Nanobody design against a DUF3055 domain-containing protein from Sulfoacidibacillus

Target sequence: MENLDLLYDETEQCPVRYVGFIGLHSHFDLAIVSTSHFYAKKMVISTQTGKMALLSAQEAEDVAYLSSVFAITADEAEELSAFLCANL

Starting nanobody, numbered sequentially along the chain rather than by an antibody scheme: EVQLVESGGGLVQTGGSLRLSCTASGSISDFFVMGWYRQVPGTQYELVAGILSNGYATYEDSVKGRFTISRDNAKNTLYLQMNSLKPEDTGMYYCAGLDATTIKYSWGQGTQVTVSS

Modelled complex:
Amino acid sequence: MENLDLLYDETEQCPVRYVGFIGLHSHFDLAIVSTSHFYAKKMVISTQTGKMALLSAQEAEDVAYLSSVFAITADEAEELSAFLCANL
Amino acid sequence: EVQLVESGGGLVQTGGSLRLSCTASGSISDFFVMGWYRQVPGTQYELVAGILSNGYATYEDSVKGRFTISRDNAKNTLYLQMNSLKPEDTGMYYCAGLDATTIKYSWGQGTQVTVSS
């Protein structure tokens, strides 16, 4: 029987903000997890698609990165970036 | 609660120009999205032009090249410069903003634009 290695096992109580909005060209339903587990990053989850990213303030400005990670158009990513920059 | 007030509408001949202004009672930096919408009575509102807090602007296809949206943070004002106006541009024009914190839209009362032949 092979041994299992546990790298970490942590539990955290943390705020989760659920927000839905309709912008100029987009509809987002998000969960934003304010966790301390990932230094200087928040977990942002699209509850519509299940896609997620760990985002720093700098990554929230990166429209191309947001477009790729969330599989959304450039116009949609601009709107998401504007929201995240005001809220992360 | 931020209030939006539009001005600058009026009657203009085809080919003319108007500049719409939208002044906020609070800071326009509270909005991560602002835009101009229009409606002919009995129809749905349609987005004419929008602008994000980072300056990224978007336009309805029928107004591209003729209209320019801009914002002036120092004057706390959103603008819509409307050139080469057509009768089809006639309608009530509304300023709207989406608050970054509350995720609620604020709307102005509207300003009438009428373009005569």

All structures and binding effects described here were predicted by computation, and none was measured.

Round 1. The edit I103→V shortened a CDR3 side chain that rested against target V19, F21 and F83. The predicted call on I103→V: better, and the variant became the current lead. Valine kept the same partners, so the contacts did not explain the gain. Possibly the smaller branched side chain fitted this hydrophobic patch between strand and helix with less strain.

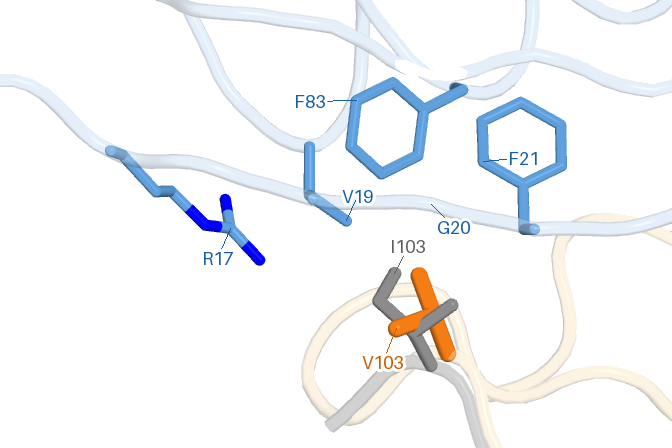
Binder I103→V near target V19, F21 and F83, with the old side chain in gray, the new one in orange and target residues in blue. Only one of the repeated predictions is pictured each time, with dashes for its possible hydrogen bonds; the description keeps to bonds found in a majority of the models.

Round 2. V33→T/V103→I changed a CDR1 valine lying against target L24 and restored the isoleucine beside target V19, F21 and F83. Applied to this binder, the pair was predicted to be detrimental to binding. Both positions kept their partners. Undoing round 1 could have accounted for the loss by itself, so any cost of placing threonine's hydroxyl beside a leucine remained unknown.

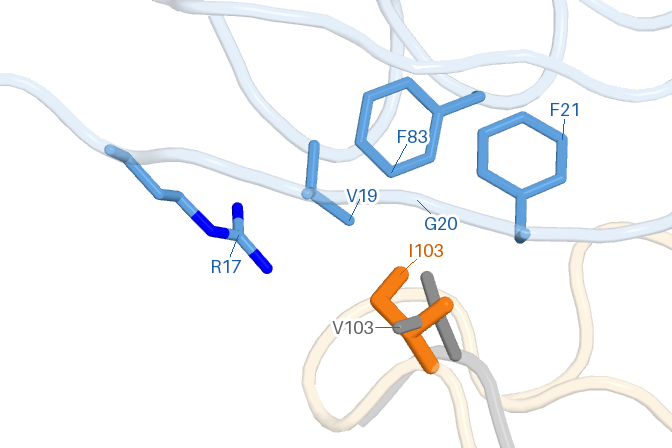
Binder V103→I near target V19, F21 and F83.

Round 3. G50→N/L52→F altered CDR2, where G50 grazed target L24 and L52 lay against E78 and E79 on a target helix. Predicted binding by this variant trailed that of the current lead. The nanobody adopted a different pose, with N50 hydrogen-bonded to the backbone of target I22 and F52 against F21, E79, A82 and F83. The added bulk may not have fitted the original arrangement, though neither edit could be blamed alone.

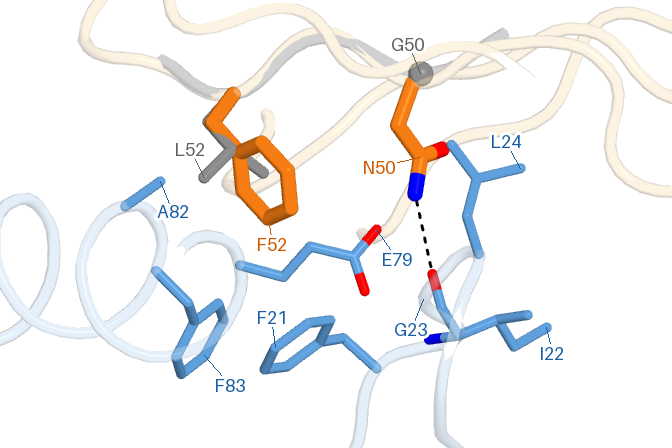
Binder G50→N/L52→F near target F21, I22, E79, A82 and F83, with the old binder laid onto the new pose.

Round 4. G50→N/Y56→F again replaced the glycine near target L24, along with a CDR2 tyrosine that hydrogen-bonded to target D75 and leaned on E78. The computed call on the pair: far worse. No reliable binding arrangement emerged. Phenylalanine lacks the hydroxyl that could bond to D75, and asparagine may have crowded the interface, but their effects were not separated.

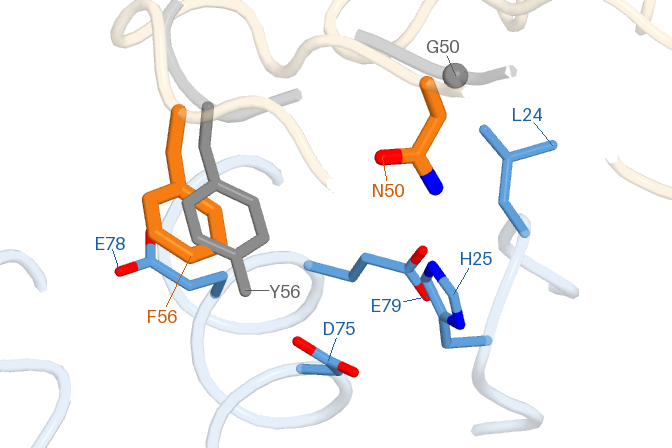
Binder G50→N/Y56→F near target L24, D75 and E78.

Round 5. L52→D put a carboxylate in place of the leucine that contacted target E78 and E79. In this binder, the edit was predicted to be severely detrimental to binding. The variant could not be placed on the target with confidence. The likely cause was the loss of leucine's nonpolar fit against the helix, perhaps compounded by repulsion from the glutamates.

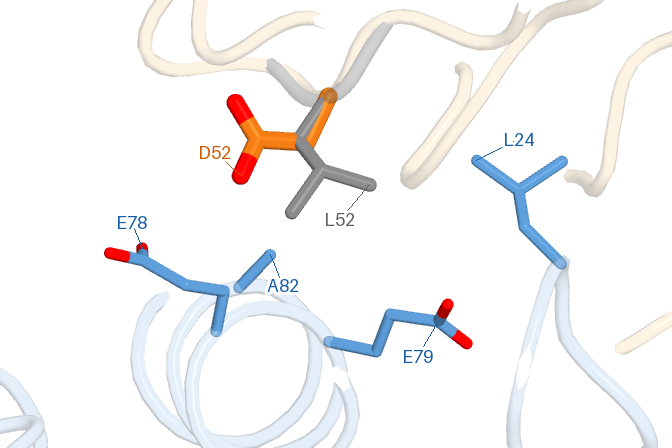
Binder L52→D near target E78, E79 and A82, with the variant laid onto the earlier design's pose.

Round 6. S53→R lengthened a CDR2 residue that only brushed target A82. Modelled binding by the S53→R variant fell short of the current lead's. Arginine made just a glancing contact with target A86, and the hydrogen bond from binder N54 to target E78 disappeared. The long, charged side chain apparently gained little and may have disturbed its neighbor.

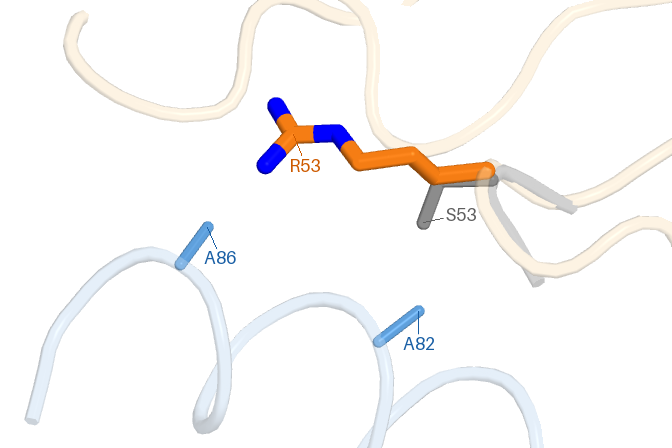
Binder S53→R near target A82 and A86.

Round 7. S53→K placed a different basic residue at the same serine near target A82. The predicted call on S53→K: worse. Lysine made no lasting contact with the target. Together with round 6, this suggested that a long cation here found no acidic partner, despite the glutamates elsewhere on the helix.

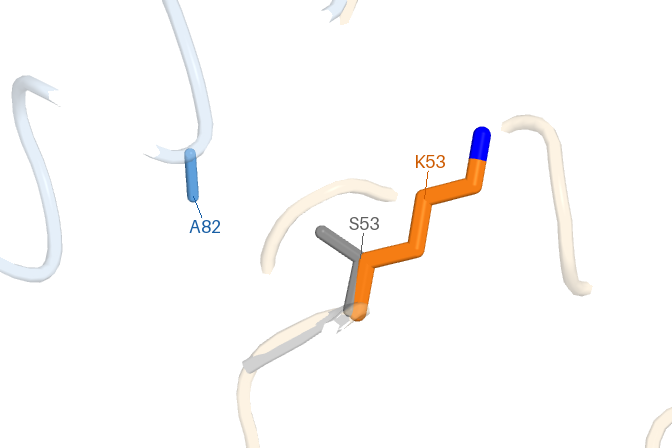
Binder S53→K near target A82.

Round 8. I51→A trimmed a CDR2 isoleucine that had only marginal contact with target L24. Applied to this binder, I51→A was predicted to be roughly neutral for binding, and it was not carried forward. Alanine kept the same faint contact, suggesting that the isoleucine side chain contributed little to the interface.

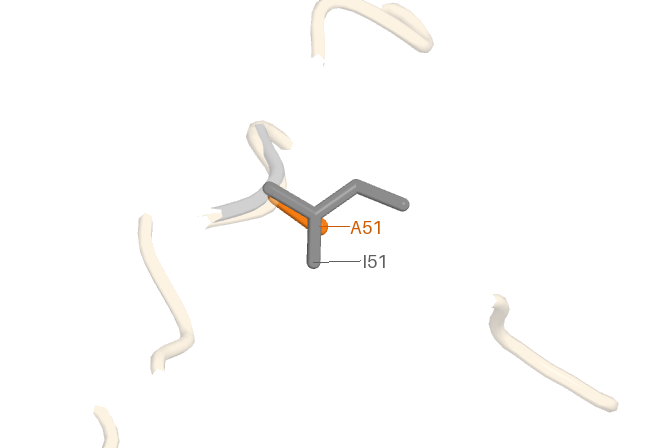
Binder I51→A, with no target residue close enough to be drawn.

Round 9. V33→I/T58→Y enlarged the CDR1 valine against target L24 and a CDR2 threonine that touched and hydrogen-bonded to target H25. Predicted binding by this variant surpassed that of the current lead, which it replaced. I33 reached target G23 and E79 as well as L24. Y58 gave up the bond to H25 but lay against L24, H25 and D75 and hydrogen-bonded to the D75 backbone. Fuller coverage of the target loop and adjacent helix probably helped, although the credit could not be assigned to either edit.

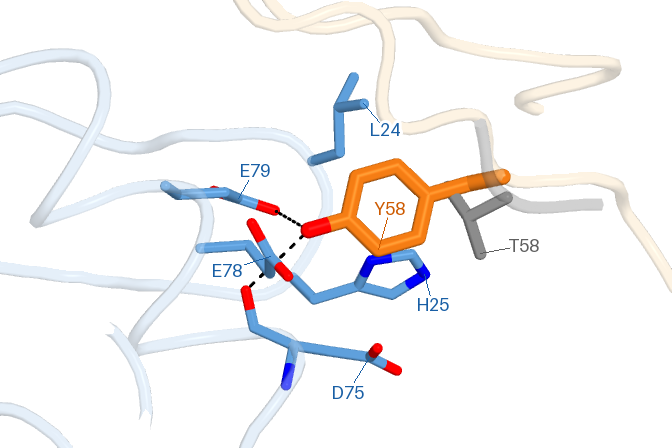
Binder T58→Y near target L24, H25 and D75.

Round 10. Y56→N/Y105→H replaced the CDR2 tyrosine that bonded to target D75 and leaned on E78, and a CDR3 tyrosine that bonded to the backbone of target I22. The computed call on the pair: worse. N56 formed a hydrogen bond to E78 in place of the tyrosine's contacts, while H105 only skimmed I22. Both shorter side chains seemed unable to reach the original hydrogen-bond partners, and either could have caused the decline.

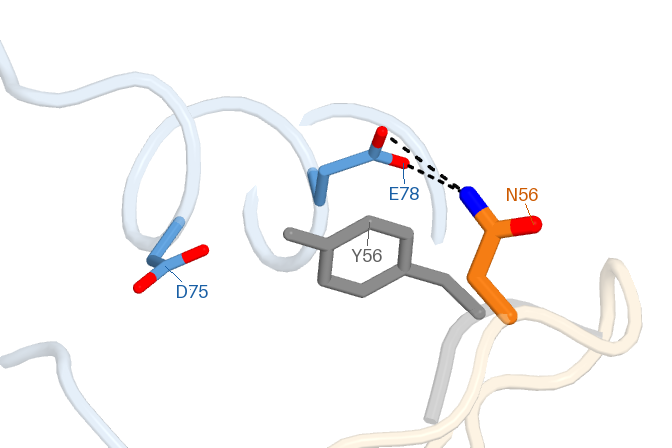
Binder Y56→N near target D75 and E78.

Round 11. I51→Y/Y105→F enlarged the residue marginally touching target L24 and removed the hydroxyl from the tyrosine bonded to the target I22 backbone. In this binder, the combination was predicted to be strongly detrimental to binding. Y51 gained no contacts, F105 had no steady partner, and binder V103 lost its contact with target F83. Losing the hydrogen bond may have loosened CDR3, though a bulky residue at 51 could also have distorted the nanobody.

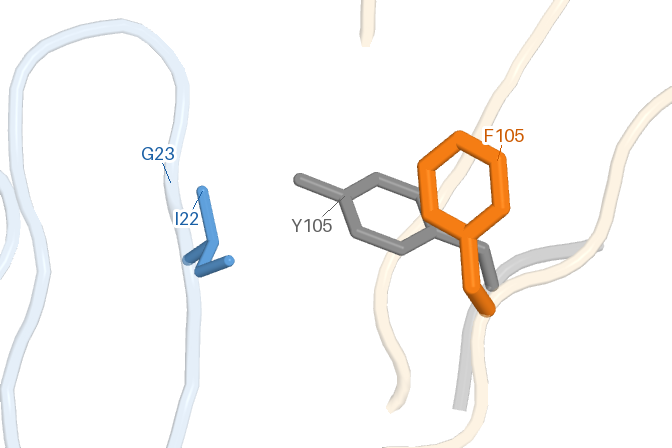
Binder Y105→F near target I22 and G23.

Round 12. L52→Y/Y105→M changed the leucine against target E78 and E79 and the tyrosine bonded to the target I22 backbone. Modelled binding by this variant lagged far behind that of the current lead. The prediction yielded no trustworthy pose. Tyrosine may have been too large at 52, and methionine could not donate the hydrogen bond at 105, so either edit was a plausible cause.

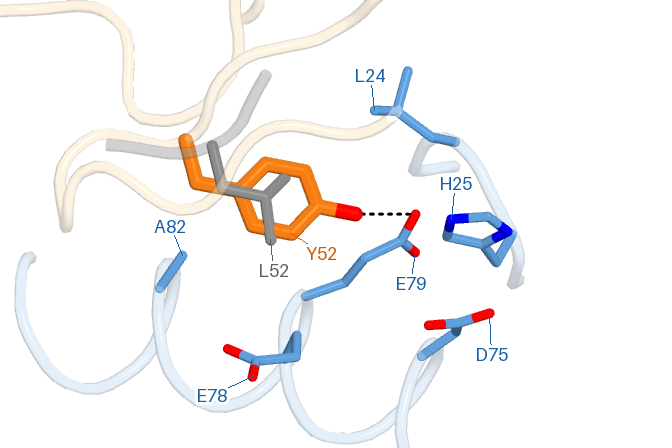
Binder L52→Y near target E78, E79 and A82.

Round 13. A57→T/Y105→W combined an edit at a CDR2 alanine that had no steady target contact with another replacement of the tyrosine bonded to target I22. The predicted call on the pair: better, and both edits entered the current lead. W105 kept the bond to the I22 backbone and added contact with target G23, while T57 still made no steady contact. Tryptophan offers an NH donor and a broad ring that can lie over a glycine. That made it the likelier contributor, but an indirect effect of T57 was not excluded.

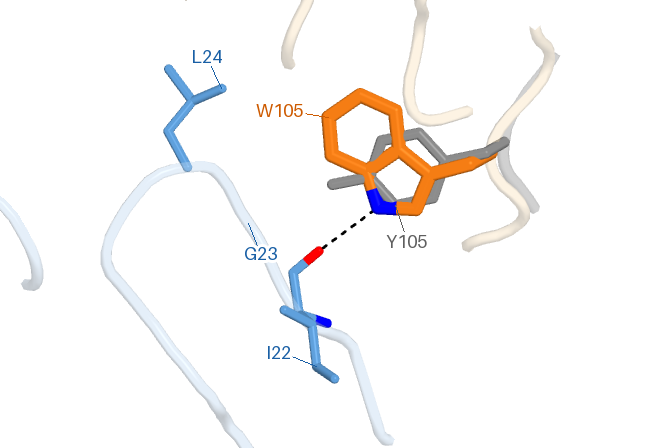
Binder Y105→W near target I22, G23 and L24.

Round 14. G50→M introduced a long, nonpolar side chain at the glycine that grazed target L24. Applied to this binder, G50→M was predicted to be highly detrimental to binding. No dependable model of the complex resulted. Made alone, this edit suggested that the space left by glycine was needed to accommodate the target loop, which also fitted both asparagine variants.

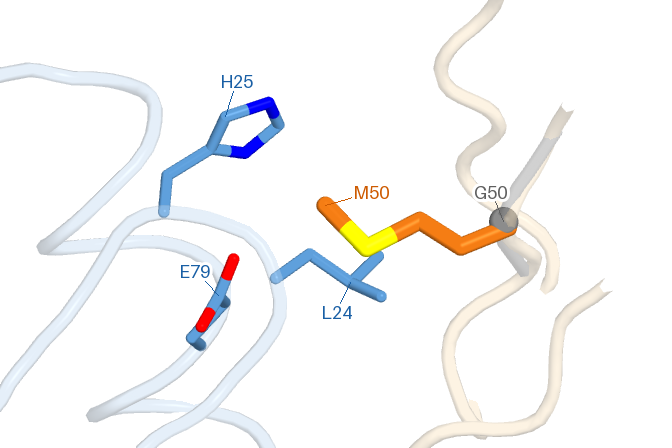
Binder G50→M near target L24, H25 and E79, with the variant laid onto the earlier design's pose.

Round 15. L52→R put a positive charge in place of the leucine, which in the current lead contacted target E78, E79 and A82. Predicted binding by the L52→R variant fell far below that of the current lead. Its position on the target was left uncertain. Since aspartate had also fared badly, the site seemed to need a compact, nonpolar side chain against the alanine and the glutamates' carbon stems, rather than a charge of either sign.

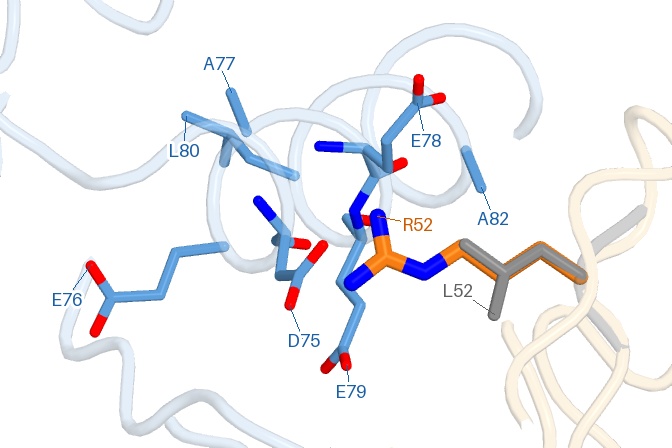
Binder L52→R near target E78, E79 and A82, with the variant laid onto the earlier design's pose.

Round 16. G50→Y/W105→R replaced the glycine near target L24 and the tryptophan that bonded to target I22 and covered G23. The computed call on the pair: far worse. Y50 contacted L24 and H25 and hydrogen-bonded to H25 and E79, while R105 kept the I22 bond but lost G23. The new contacts evidently did not compensate, perhaps because of crowding at 50, loss of the ring at 105, or both.

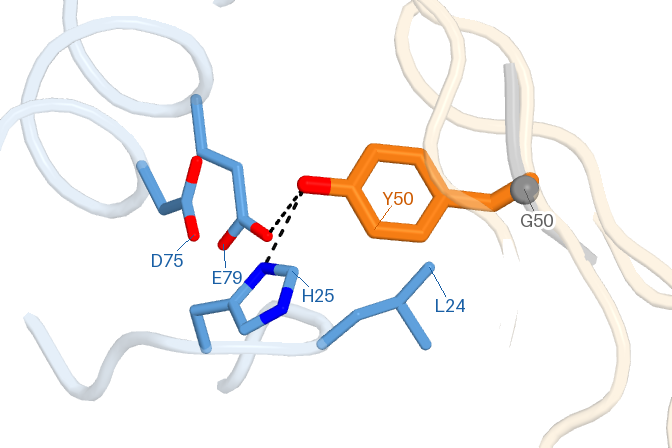
Binder G50→Y near target L24, H25 and E79.

The best design overall came from round 13 and carried V33→I/A57→T/T58→Y/I103→V/Y105→W. It was predicted to bind far better than the starting nanobody, with a confidently modelled interface.

Final sequence: EVQLVESGGGLVQTGGSLRLSCTASGSISDFFIMGWYRQVPGTQYELVAGILSNGYTYYEDSVKGRFTISRDNAKNTLYLQMNSLKPEDTGMYYCAGLDATTVKWSWGQGTQVTVSS

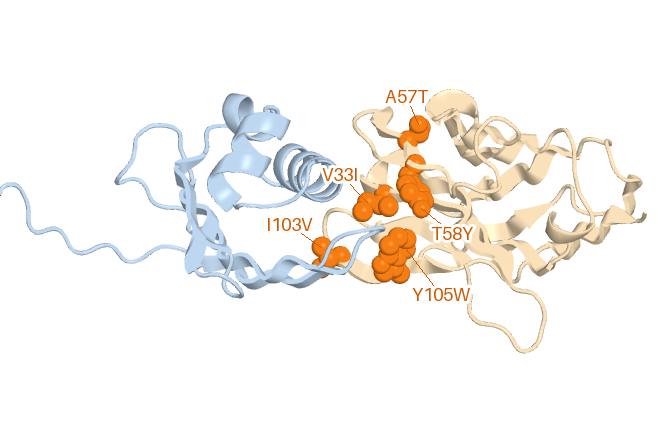
The final complex, with the target in pale blue, the binder in pale orange and side chains that differ from the start as orange spheres.

The predictions favored nonpolar coverage of target V19, F21, A82 and F83, supplied by binder F32, L98 and V103, with valine preferred to isoleucine at 103. Around the target's G23–H25 loop, they favored I33 and Y58, introduced together, alongside framework L47, with glycine kept at 50. Y58 retained its H25 contact in the final model, though not its bond to D75. Binder position 105 did best with a large aromatic donor to the target I22 backbone. The backbone-mediated hydrogen bonds from binder A100 to target N87 and from T101 to R17 persisted but were never tested.

Along the target's acidic helix, the predictions favored binder L52 for packing, with the neutral donors N54 and Y56 bonding to target E78 and D75. They argued against a charge at binder position 52, a long basic residue at 53 and added bulk at 50. Aromatics at 51 or 52, replacements of Y56 and loss of the hydrogen bond at 105 also accompanied poorer predicted binding, but only in paired edits.